# Side-chain swaps in a nanobody against an Actinomycetota antitoxin

The target is an Actinomycetota protein annotated as containing an antitoxin Xre/MbcA/ParS-like toxin-binding domain, and the sequence here may be just one domain of it. The site combines helices and loops, with hydrophobic side chains among polar and charged ones. All structures and binding effects described here are computed, not measured.

Target sequence: MTPAPPPPEGRLLVGPFLTEREFERRVHAPRGSVRDHAFLLRIDGLLSLEPVYPVFQLDGDVVRADMAWLVTLLKKTMSDLDACDWVYRHSDSLAGLTPIEWLNRSLSLEEAARAIPHG

Starting nanobody (VHH): DVQLVESGGGLVHPGGSLRLSCAASGRTFSRLAMGWFRQAPGKDREFVAAISWSGRSTYYADSVQGRFTISRDNDKNSVYLQMNSLKPEDTAVYYCAASEFGGILRYEEDYDYWGRGTQVTVSS

Numbering is sequential along each chain, with no antibody scheme. The site spans parts of target residues 23–40 and 59–69, plus L109, and all three of the binder's complementarity-determining loops (CDRs) reach it. Each variant is compared with the working design, the best one so far.

## F101I

What happens when isoleucine replaces F101 in the binder's CDR3? The swap is predicted to be severely damaging. The phenylalanine nestles among target F23, V27, V34, H37, F39, L40 and V63, while its backbone hydrogen-bonds to target S33. With isoleucine, no reliable complex emerges. A smaller, branched side chain probably cannot fill this pocket as a flat ring does.

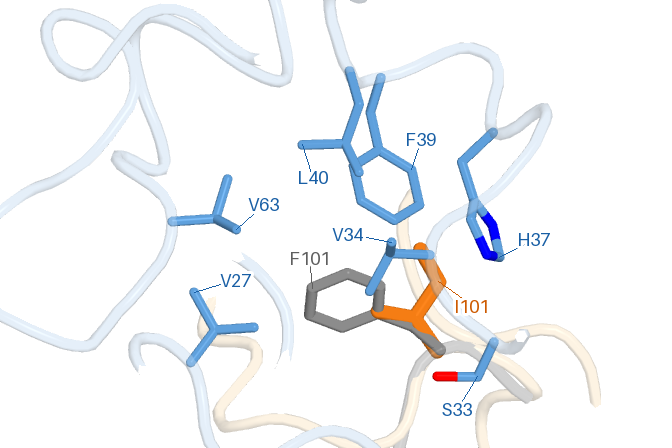
F101I overlaid on the earlier pose, with the old side chain gray, the new one orange, and target residues including V27, V34 and F39 blue. Only one of the repeated predictions is pictured each time, with dashes for its possible hydrogen bonds; the text goes by what most predictions agree on, which may be fewer bonds.

## R31A

How does alanine fare at the binder's R31, in CDR1? It is predicted to be very harmful. The arginine lies against target P30 and hydrogen-bonds to the backbone of the target's own R31. Alanine has neither the reach nor the side-chain donors for this, which may be why the variant cannot be placed with confidence.

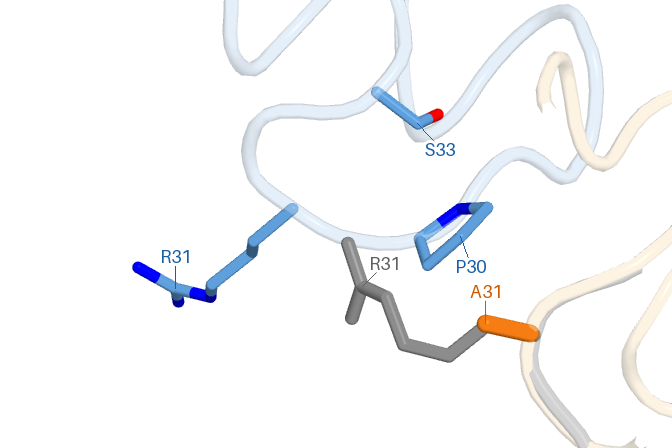
R31A overlaid on the earlier pose, beside target P30, R31 and S33.

## S52T

What does an extra methyl group do at binder S52, in CDR2? Threonine is predicted to be highly damaging, leaving no dependable binding mode. The serine only grazes target H28, so lost contacts do not explain this. Branching might disturb the neighboring binder W53, which meets target H28, A29 and P30.

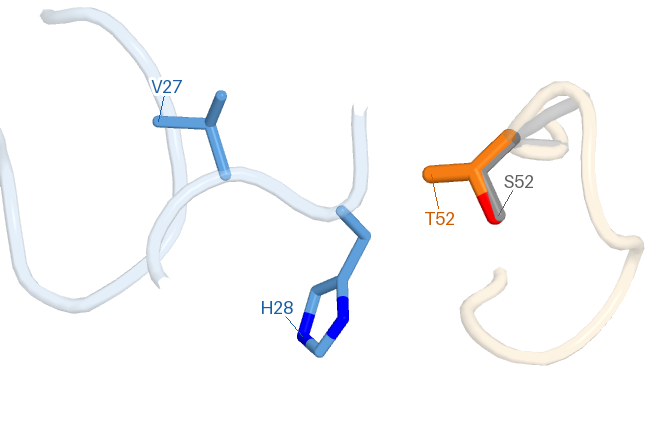
S52T overlaid on the earlier pose, near target V27 and H28.

## E100R

What follows from reversing the charge at binder E100, in CDR3? Arginine is predicted to be harmful. Both side chains merely brush target S33 and H37, and binder S57 even gains a hydrogen bond to target H28. The contacts do not account for the decline, and the starting sequence remains the working design.

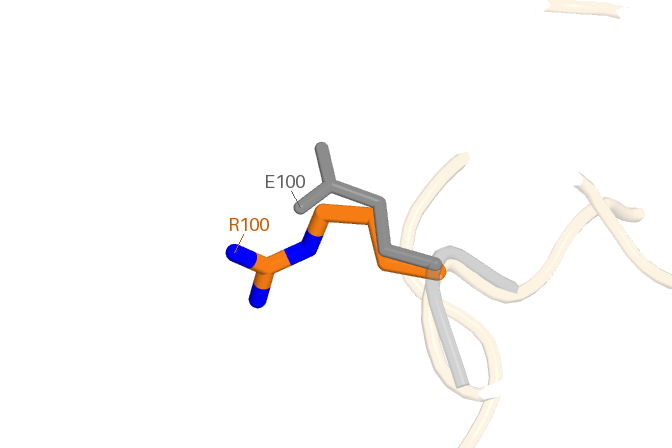
E100R, with no target residue close enough to be drawn.

## E100R+D110P

How does the same arginine fare alongside proline at binder D110, also in CDR3? Together they are predicted to be advantageous, and both enter the working design. R100 stays peripheral, proline rests against target F39 as aspartate did, and binder R106 gains contact with target V62.

Since E100R alone loses ground, D110P appears to make the difference, though it is never tried by itself. Proline may suit an aromatic neighbor better than a carboxylate does, or it may steady the loop.

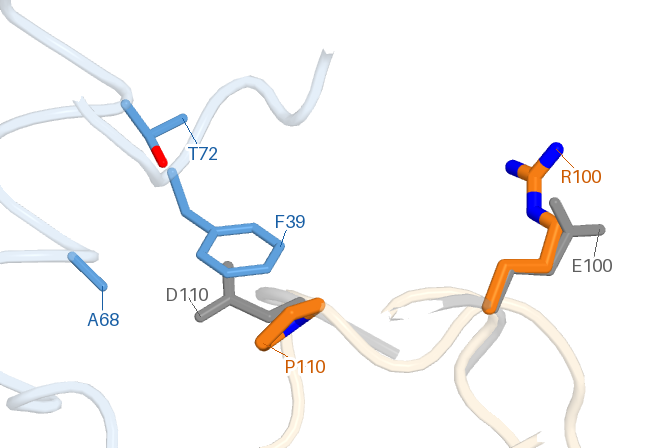
E100R+D110P, with target F39, A68 and T72.

## I104F

What comes of phenylalanine at binder I104, in CDR3? This swap is predicted to be strongly damaging. Isoleucine makes a hydrophobic contact with target V62, whereas the variant finds no convincing position on the target. Both residues are nonpolar, so the ring's size or shape is the likelier problem.

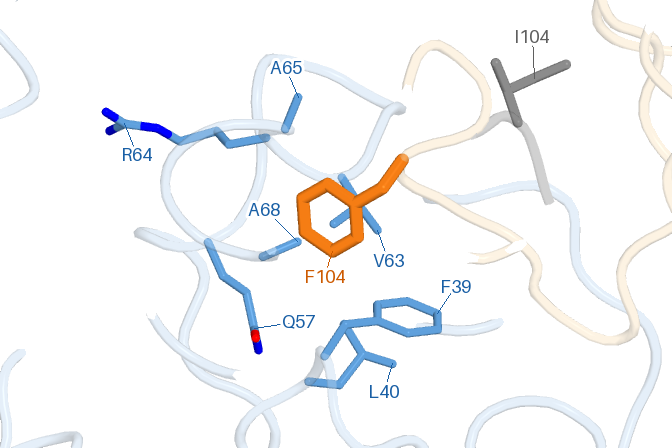
I104F overlaid on the earlier pose, with target residues including F39, L40, V63 and A65.

## G103I

What is the effect of isoleucine at binder G103, in CDR3? It is predicted to be very harmful, and the complex becomes uncertain. Glycine skims target V27, H28 and A29. An added side chain could crowd that stretch or forbid a backbone turn that glycine permits.

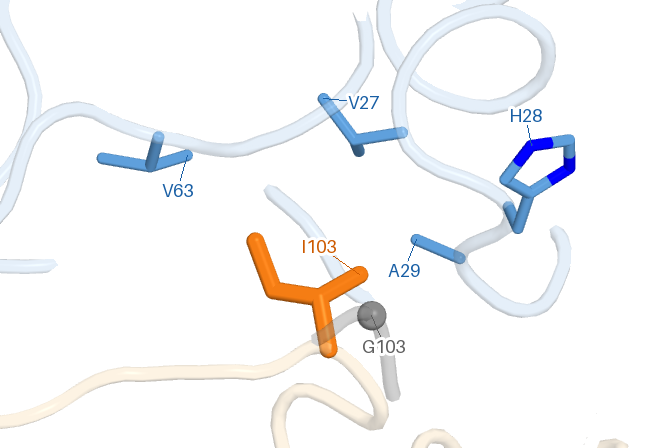
G103I, near target V27, H28, A29 and V63.

## R106G

What if binder R106, in CDR3, becomes glycine? Removing the side chain is predicted to be severely damaging. In the working design, arginine forms a salt bridge with target D59 and leans on target V62. Glycine can do neither and may loosen the loop, plausibly explaining why no trustworthy arrangement is found.

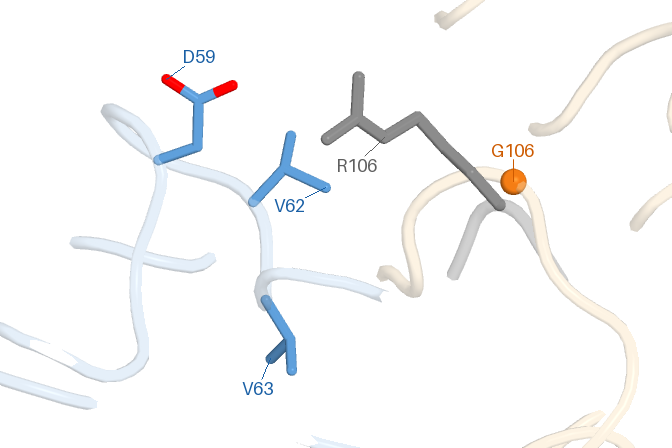
R106G overlaid on the earlier pose, beside target D59, V62 and V63.

## F101I+P110S

How does isoleucine at binder F101 behave with serine at binder P110? The pair is predicted to be highly harmful, yielding no credible complex. It removes both the ring in the hydrophobic pocket and the proline against target F39. F101I already does great damage in the starting design, so serine's share cannot be judged.

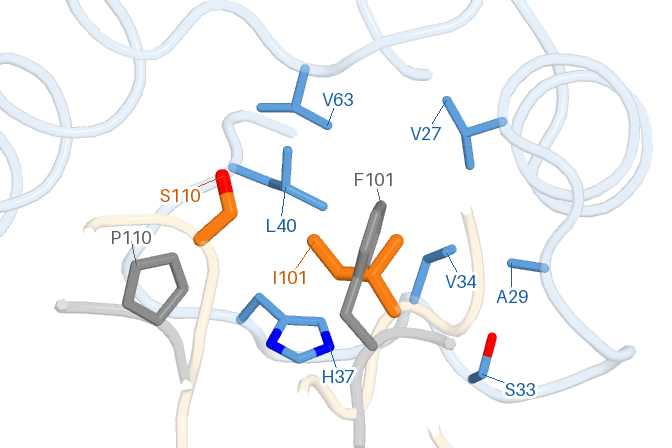
F101I+P110S, with target residues including V27, V34, H37, L40 and V63.

## F101Y

What does tyrosine do at binder F101? It is predicted to be damaging, though less so than isoleucine. The ring keeps most pocket contacts and the backbone bond to target S33 survives, but contact with target F23 disappears. The hydroxyl probably fits poorly in these nonpolar surroundings, so phenylalanine stays.

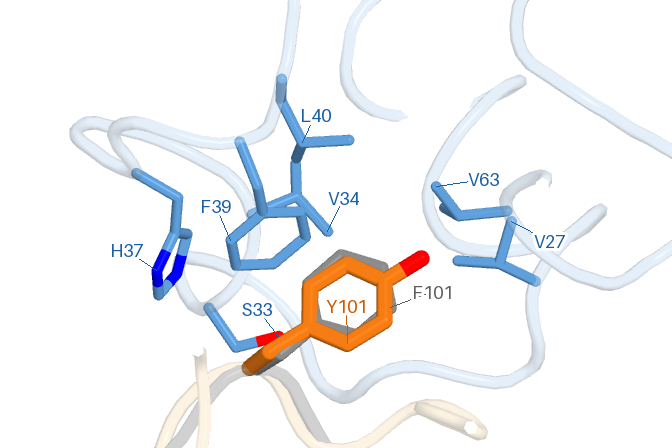
F101Y, among target V27, S33, V34, H37, F39, L40 and V63.

## S57R

How does arginine fare at binder S57, in CDR2? The swap is predicted to be helpful and joins the working design. Serine at this stage hardly reaches target H28 and D61. Arginine lies against both and forms a salt bridge with D61, so its length and positive charge likely supply the gain.

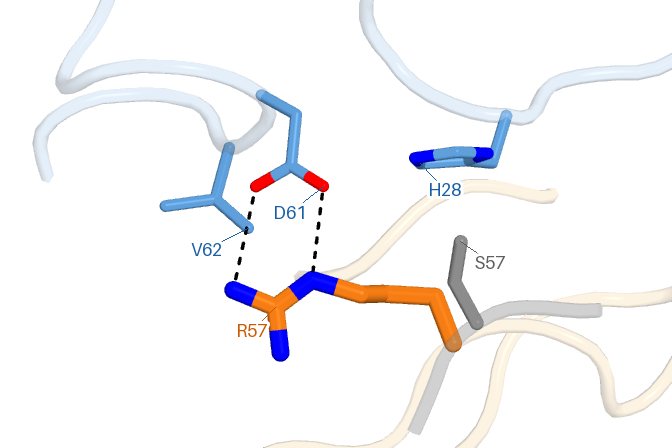
S57R, beside target H28, D61 and V62.

## P110Y

What changes with tyrosine at binder P110? It is predicted to be tolerated, performing about as well as proline, which is retained. Tyrosine keeps the contact with target F39, adds one with A68, and hydrogen-bonds to the target backbone at A68 and W69. Extra contacts need not bring a net gain. Here they may only offset the loss of proline's rigidity.

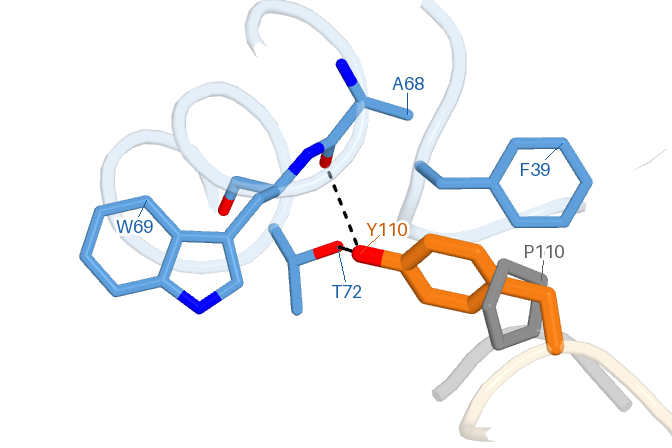
P110Y, with target F39, A68, W69 and T72.

## Y107I

What results from isoleucine at binder Y107, in CDR3? The change is predicted to be very damaging. Tyrosine rests against target A65 and W69, but the variant has no well-defined placement. A short, branched side chain may be unable to extend across the tryptophan.

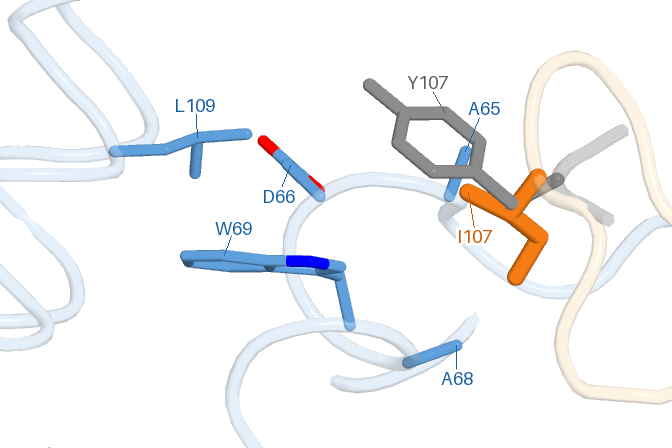
Y107I overlaid on the earlier pose, near target A65, D66, A68, W69 and L109.

## G102Y

How does tyrosine fare at binder G102, in CDR3? It is predicted to be severely harmful, and no reliable complex forms. Glycine passes lightly over target H28, A29 and P30. As at position 103, sparse contact may mean that the backbone runs too close to the target for a bulky side chain.

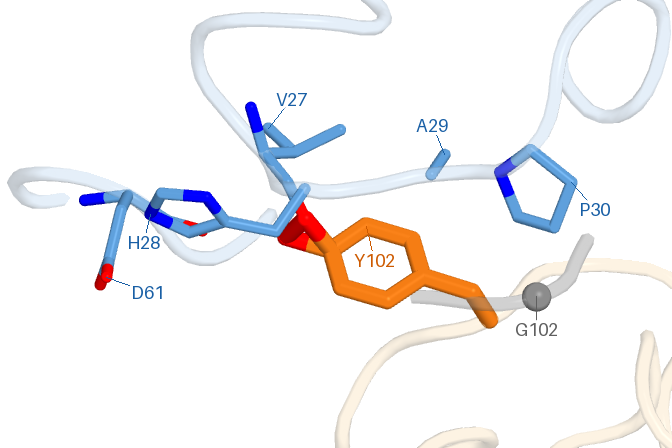
G102Y, near target V27, H28, A29, P30 and D61.

## Y107R

What does arginine do at binder Y107? This swap is predicted to be advantageous and is carried into the working design. Arginine preserves the contacts with target A65 and W69, and the salt bridge from binder R106 to target D59, which comes and goes between models, reappears.

Like tyrosine and unlike isoleucine, arginine is long and ends in a flat group. That shape may suit the tryptophan, perhaps with added cation–π attraction, although the contacts do not establish this.

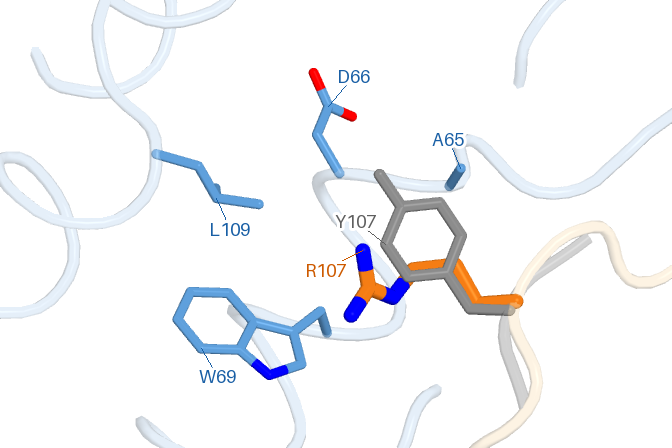
Y107R, with target A65, D66, W69 and L109.

## R57E

What happens with glutamate at binder R57? The reversal is predicted to be strongly harmful, leaving the binding mode unresolved. Arginine contacts target H28 and pairs with target D61, whereas glutamate would bring like charges together. The preference for arginine over serine, and its still clearer advantage over glutamate, suggest that charge matters here.

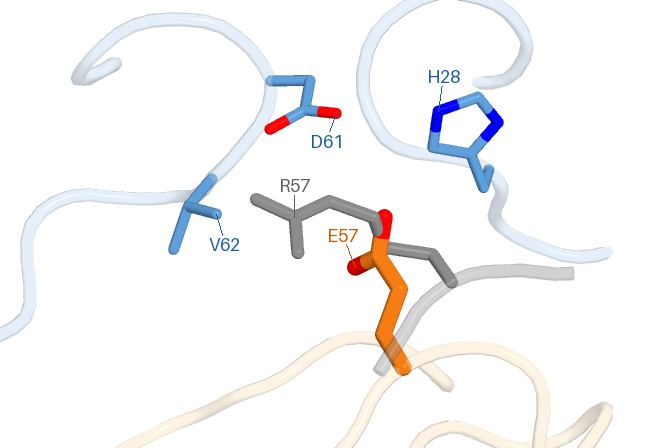
R57E, beside target H28, D61 and V62.

## The resulting design

The best design overall carries S57R+E100R+Y107R+D110P. It is predicted to be far better than the start, with a confidently modelled interface.

Final sequence: DVQLVESGGGLVHPGGSLRLSCAASGRTFSRLAMGWFRQAPGKDREFVAAISWSGRRTYYADSVQGRFTISRDNDKNSVYLQMNSLKPEDTAVYYCAASRFGGILRREEPYDYWGRGTQVTVSS

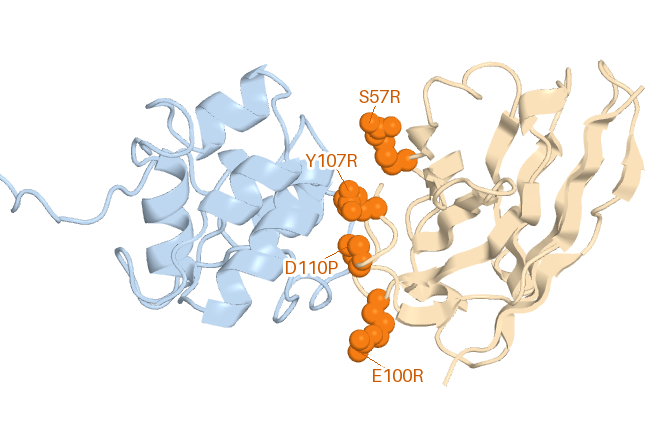
The whole final complex, with the target pale blue, the binder pale orange and side chains that differ from the start as orange spheres.

## What this target wants from a binder

The predictions favor phenylalanine at binder position 101, filling the pocket around target F23, V27, V34, F39 and V63. Nearby they favor glycines at 102 and 103, and isoleucine at 104 against target V62. Binder W53 and L105 also contribute contacts, but neither is varied.

Around this core, the predictions favor arginines with specific partners: binder 31 at the target's P30–R31 loop, 57 at target D61, 106 at target D59, and 107 against target W69. Positive charge alone is not enough, since the peripheral R100 is unfavorable by itself and is kept only as part of a pair. At binder 110, proline and tyrosine serve about equally beside target F39.

The predictions argue against isoleucine or tyrosine at 101, bulk at 102–104, threonine in place of serine at 52, truncating arginine 31 or 106, isoleucine at 107, and a negative charge at 57.